# Minibinder design against ADP-ribosylation factor 3

Target, ADP-ribosylation factor 3: MGILFTRMFSSVFGNKEARILVLGLDNAGKTTILYRLQMGEVVSTIPTIGFNVETVQYNNIKFQVWDLGGQTSIRPYWRCYFPNTQAVIYVVDSSDTDRIGVAKEEFHAILEEDELKGAVVLIFANKQDLPGALDDAAVTEALELHKIKSRQWAIFKTCAVKGEGLFEGLDWLSNTLKSGSG

Starting minibinder: SNLRLLLAVYRLLRRAQRAAKRGDKRRARRYLREAKEIIKKLDPKRSSDEIRLFREQIESIERELRSQ

Co-folded model of the target and the binder:
């Protein structure tokens, strides 16, 4: 399992430096996903005014991770991380229906950035093990994913604490990035 | 931040598991103690699933060490 994940991503970019953003509200399960996939080493970063960005380095790929849902005044500082971004992995707590509207607003704010228009989008409808979790169709509607234009995207149901659904989503991402049809 | 603390626990548990697989009980136990201290700093309202996962993994590693 770990060998497949390693080879899957190493073949996508060759020796070129690449960036993948891992985003979502706090408690969405971003760290659990990184842990389950054994993706790289955590690298200490210089503190960023207004928000905290963590980097997980795997070969020539930087997975850059931060929590959304803070003050909108910090959004200009996000732009430091958009150049050369190949994909956005957006993680949603499917059981947190009180905050799914905030998750929608943050998601579309990110996708409106010009420097991210070439990025492929993978959505994880996470925490499917919890009571009241919305399924992928309901998350699609709640996030208004139908509004995504001119880019490839997919949504997968996941339970990151059990490792379910993660491989399927990353397999889709890897294949989509390899095809260059992004 | 809570994200930074979660990733620190992630790193420590990986180190503890590797040490346990090598039979290095001293290092494995040290990494587990450090992870437990960081878990105390986490906001349980914001990290309940992660905290549960981490505690289960700590217990699993401790069980492995006792069986050696």

All structures and outcomes here come from computational prediction, not from experimental measurement.

Candidate 1. Histidine in place of the binder's Gln57, in helix 3, was predicted to be beneficial. Like glutamine, it hydrogen-bonded to the target's Tyr35 and packed against it, though a flat ring may suit that aromatic neighbour better. Elsewhere, binder Phe54 also reached Tyr35, and binder Arg18 formed a salt bridge with target Glu41. This design became the incumbent.

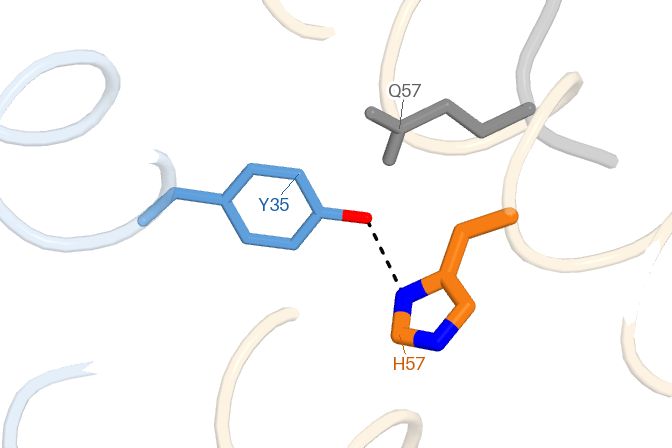
Histidine (orange) in place of Gln57 (gray), with the target's Tyr35 (blue). Only one of the repeated predictions is pictured each time, with dashes for its possible hydrogen bonds; the discussion ignores those that don't recur across predictions.

Candidate 2. Aspartate in place of the binder's loop residue Arg46, with leucine in place of Arg52 in helix 3, was predicted to be deleterious. Arg46 had formed a salt bridge with target Asp26, whereas aspartate only grazed target Asn27. Leu52 lost arginine's faint contact with target Val161. Reversing the charge beside an acidic residue was a plausible cause, but the mutations were not tested separately.

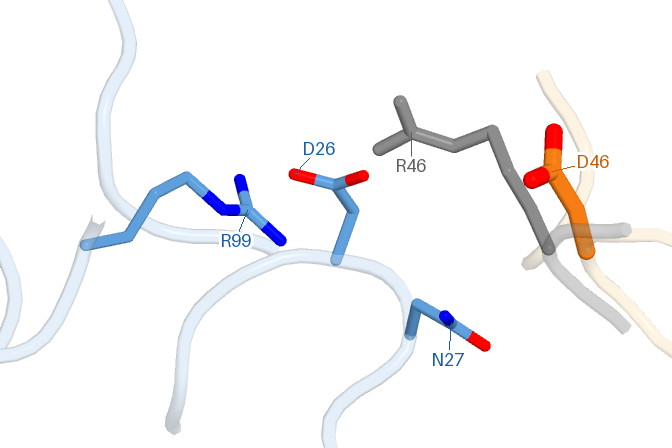
Aspartate in place of Arg46, with target Asp26, Asn27 and Arg99.

Candidate 3. Valine in place of Leu6 and threonine in place of Leu7, both in the binder's helix 1, gave a deleterious prediction. Leu6 had rested on target Thr31, and Leu7 on target Val42 and Glu54. The mutant could not be placed reliably on the target, so its contacts were unknown. Shorter, beta-branched side chains may have underfilled the interface or weakened the helix.

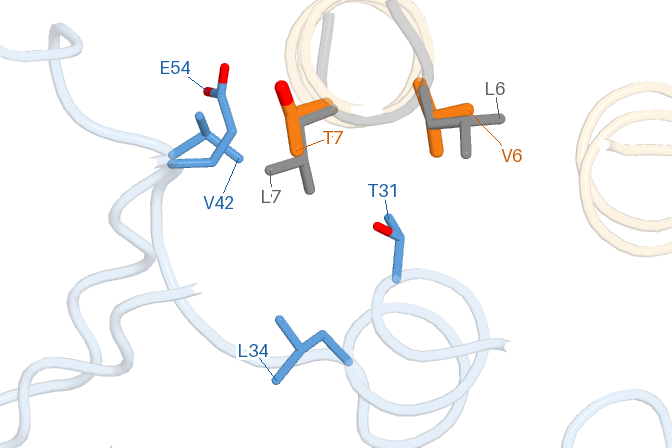
Threonine in place of Leu7 and valine in place of Leu6, with target Thr31, Leu34, Val42 and Glu54.

Candidate 4. Phenylalanine in place of the binder's Leu7 was predicted to be strongly beneficial. The ring kept leucine's contacts with target Val42 and Glu54 and extended to Thr31, Leu34 and Val56, apparently filling a largely hydrophobic hollow. Nearby, binder Tyr10 exchanged backbone hydrogen bonds with target Met39 and Gly40 for one with Leu34. Phe7 joined His57 in the incumbent.

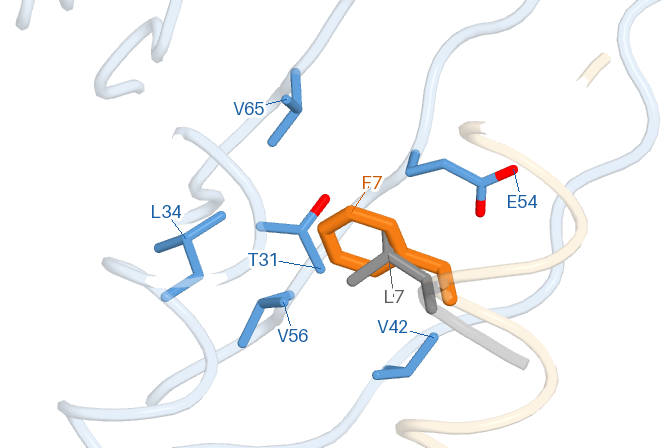
Phenylalanine in place of Leu7, with target Thr31, Leu34, Val42, Glu54, Val56 and Val65.

Candidate 5. With isoleucine in place of the binder's Phe7, the predicted effect was strongly deleterious. Packing shrank back to target Val42 and Glu54, much as with leucine. Hydrophobicity alone thus seemed insufficient here, and the ring's size and shape probably mattered.

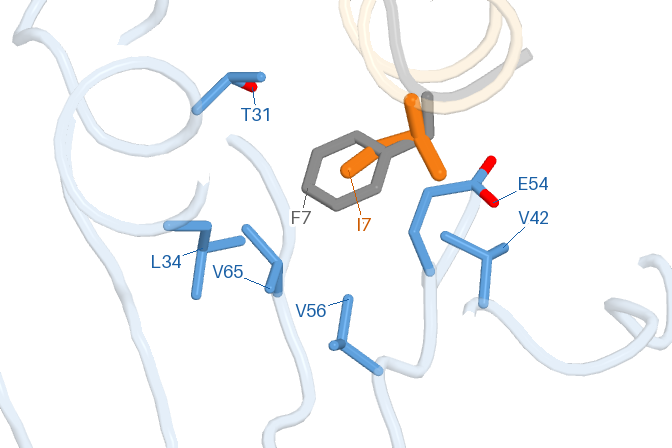
Isoleucine in place of Phe7, with target Thr31, Leu34, Val42, Glu54 and Val56.

Candidate 6. Threonine in place of Ser1, at the binder's N terminus, and asparagine in place of Tyr10 in helix 1 were together predicted to be strongly deleterious. Thr1 lost serine's hydrogen bond to target Asn52. Tyr10 had lain against target Leu34, Tyr35 and Val42, but the small, polar asparagine reached only Tyr35 and made no bond to the Leu34 backbone. Salt bridges from binder Arg14 and Arg18 to target Glu41 also disappeared. Losing the ring was the likelier cause, although neither mutation was isolated.

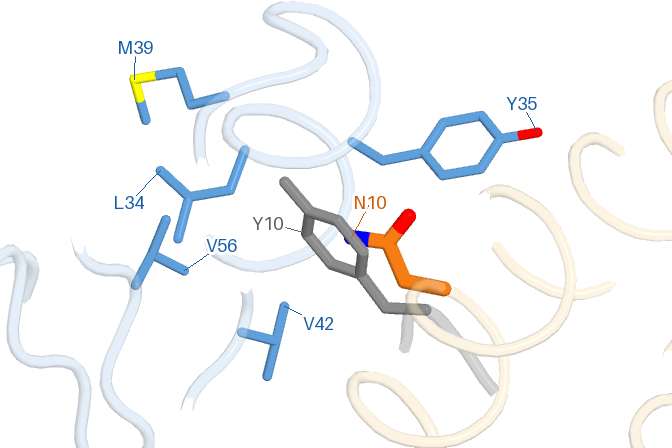
Asparagine in place of Tyr10, with target Leu34, Tyr35, Val42 and Val56.

Candidate 7. Arginine in place of Leu3 in the binder's helix 1, combined with tryptophan in place of Asp49 in helix 3, was strongly deleterious in the prediction. Leu3 had packed against the target's strand residues Glu54, Val65 and Trp66, and Asp49 against target Val161. No trustworthy binding arrangement emerged. Either a charge on the partly nonpolar strand surface or excess bulk near Val161 could have been responsible.

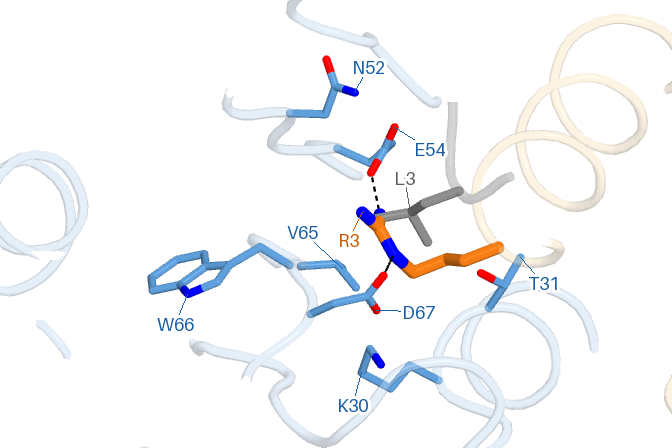
Arginine in place of Leu3, with target Glu54, Val65 and Trp66.

Candidate 8. Glutamate in place of Arg18 in the binder's helix 1 and lysine in place of Ser47 in helix 3 were predicted to be deleterious as a pair. Glu18 could not keep the salt bridge to target Glu41, while Lys47, like serine, only brushed target Asn27. Binder Asp49 also came close to the like-charged target Asp129. Poorer charge matching may explain the result, but it could not be assigned to either mutation alone.

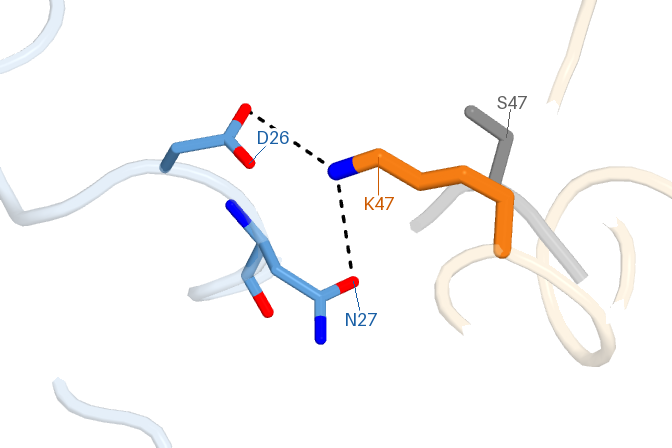
Lysine in place of Ser47, with target Asp26 and Asn27.

Candidate 9. Phenylalanine in place of the binder's Tyr10 was predicted to be neutral. Removing the hydroxyl cost the hydrogen bond to the target's Leu34 backbone, but the ring still packed against Leu34, Tyr35 and Val42 and now reached Val56. The ring therefore appeared to matter more than the hydroxyl. The incumbent kept Tyr10.

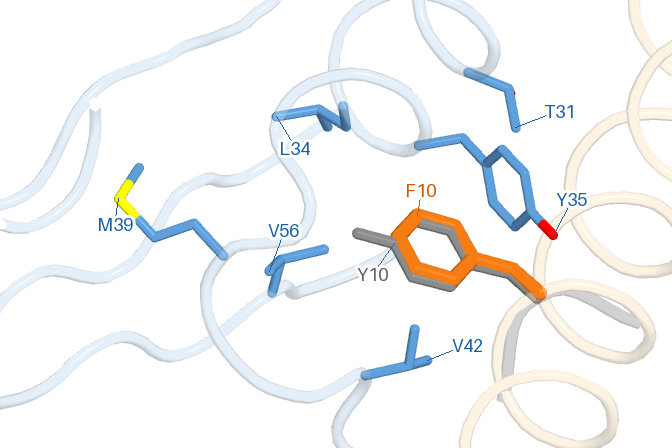
Phenylalanine in place of Tyr10, with target Leu34, Tyr35, Val42 and Val56.

Candidate 10. Phenylalanine in place of both Tyr10 and Arg52 of the binder was predicted to be beneficial. Phe10 made the same contacts as in candidate 9, where it had been neutral, so the gain pointed to Phe52, alone or in combination with Phe10. Yet Phe52, like arginine, only skimmed target Val161, and its own contacts did not explain the result. The neighbouring binder Leu53 newly packed against target Arg36, so the effect may have been indirect. Both mutations entered the incumbent.

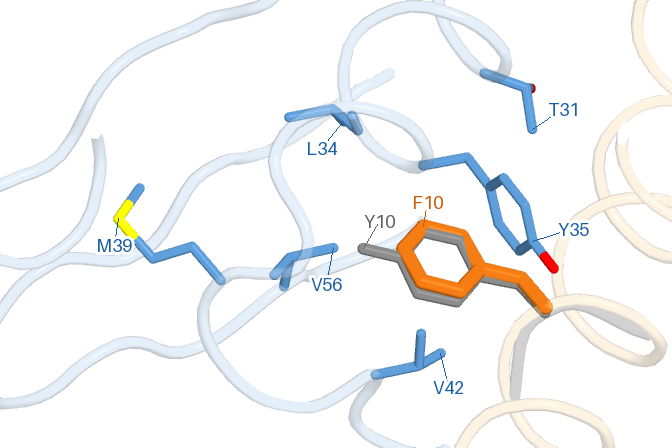
Phenylalanine in place of Tyr10, with target Leu34, Tyr35, Val42 and Val56.

Candidate 11. Methionine in place of Glu64, late in the binder's helix 3, had a neutral predicted effect. Neither side chain made lasting contact with the target, which probably explained the tolerance. The mutation was not kept.

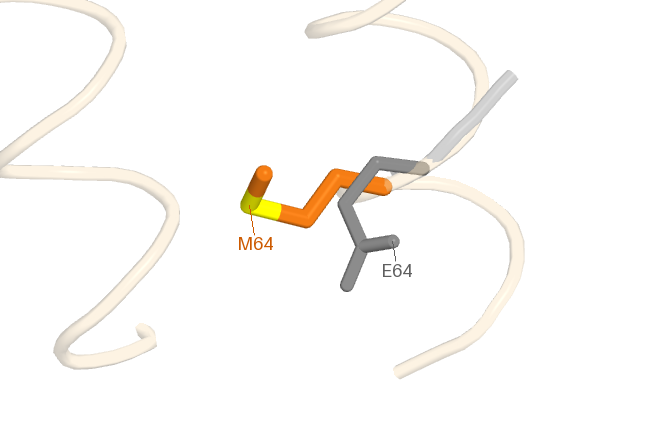
Methionine in place of Glu64, with no target residue near enough to be drawn.

Candidate 12. Lysine in place of Arg11 in the binder's helix 1, with tyrosine in place of Glu50 in helix 3, was predicted to be strongly deleterious. Lys11 preserved arginine's packing on target Val42 and its hydrogen bond to Ser44. Glu50 had packed against target Thr31 and hydrogen-bonded to Thr32. Tyr50 packed against both threonines and Gly29, but bonded to the Gly29 backbone instead. This region normally holds nucleotide phosphates and may prefer a carboxylate to a bulky ring, although a cost from Lys11 could not be excluded.

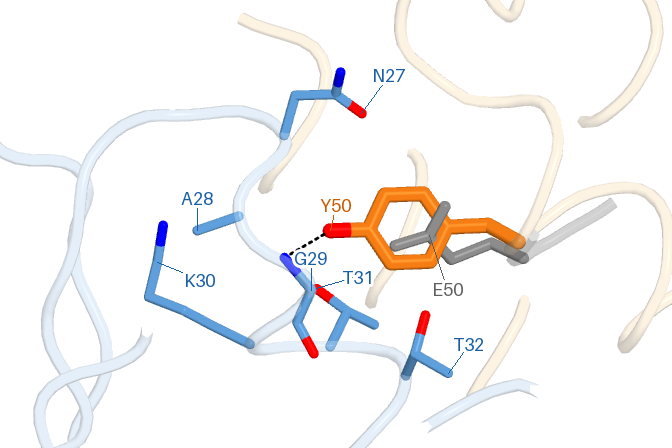
Tyrosine in place of Glu50, with target Gly29, Thr31 and Thr32.

Candidate 13. Valine in place of Arg4, in the binder's helix 1, came out neutral in the prediction. Arginine had packed against target Pro47, and valine touched target Asn52 instead. Binder Arg11 lost its hydrogen bond to target Ser44 with no evident net penalty. Position 4 seemed to need neither length nor charge, and the incumbent retained Arg4.

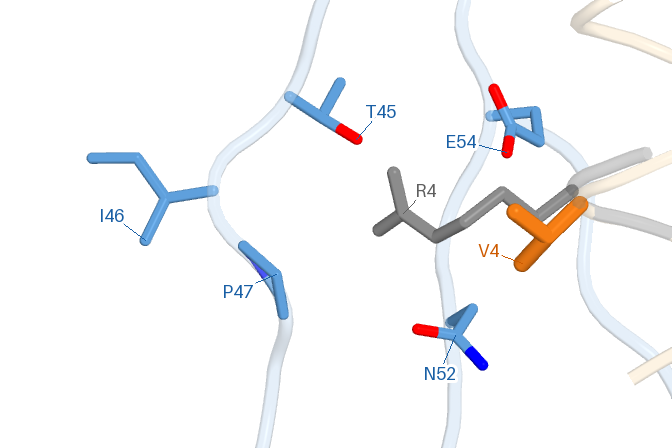
Valine in place of Arg4, with target Pro47 and Asn52.

Candidate 14. For arginine in place of the binder's Phe10, the prediction was strongly deleterious. Arginine hydrogen-bonded to the backbone of target Leu34 and Met39 and still touched Tyr35 and Val42, but it gave up packing on Leu34 and Val56. The new bonds apparently could not compensate for putting a flexible, charged side chain where a ring had covered nonpolar surface.

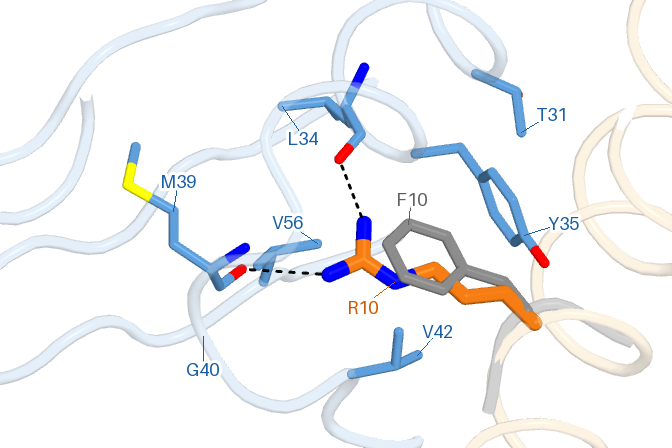
Arginine in place of Phe10, with target Leu34, Tyr35, Met39, Val42 and Val56.

Candidate 15. Isoleucine in place of both Phe7 and Leu13, in the binder's helix 1, was predicted to be strongly deleterious. Phe7 had contacted target Thr31, Leu34, Val42, Glu54 and Val65, of which Ile7 kept only Glu54. Ile13 packed against target Tyr35, which leucine had scarcely reached. Since Ile7 alone had fared similarly in candidate 5, it probably accounted for most of the loss.

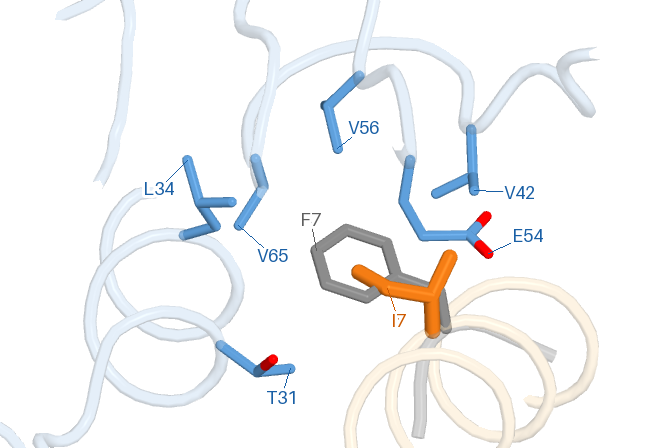
Isoleucine in place of Phe7, with target Thr31, Leu34, Val42, Glu54 and Val65.

The best design overall was candidate 10, carrying Phe7, Phe10, Phe52 and His57. It had a confidently modelled interface and was predicted to be far better than the starting minibinder.

Final sequence: SNLRLLFAVFRLLRRAQRAAKRGDKRRARRYLREAKEIIKKLDPKRSSDEIFLFREHIESIERELRSQ

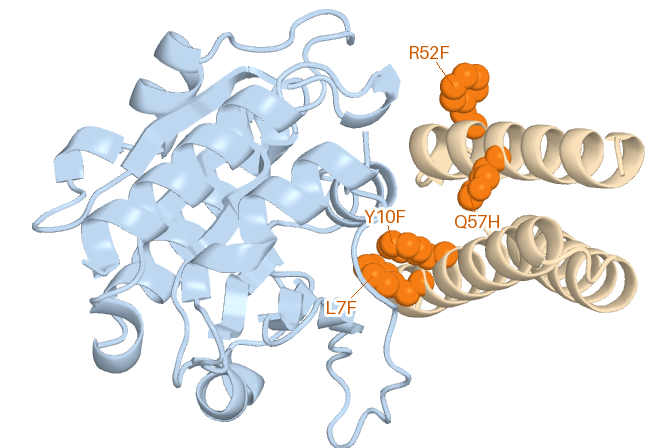
The final complex, with the target in pale blue, the binder in pale orange and the side chains that differ from the start as orange spheres.

Against this target, the predictions favored above all aromatic rings at binder positions 7 and 10, covering the surface around target Thr31, Leu34, Val42 and Val56. Phenylalanine outperformed leucine and isoleucine at position 7. Tyrosine and phenylalanine both suited position 10, whereas arginine did not, even with added hydrogen bonds. In helix 3, the predictions favored histidine at 57 against target Tyr35 and, for less clear reasons, phenylalanine at 52. Positions 4 and 64 tolerated the mutations tried.

More tentatively, because the evidence came from paired mutations, the predictions favored keeping binder Leu3 and Leu6 for packing, Arg18 and Arg46 opposite target Glu41 and Asp26, and Glu50 beside target Thr32. They argued against small or charged replacements in the hydrophobic patch, acidic side chains facing the target's carboxylates, and bulky rings at binder positions 49 and 50.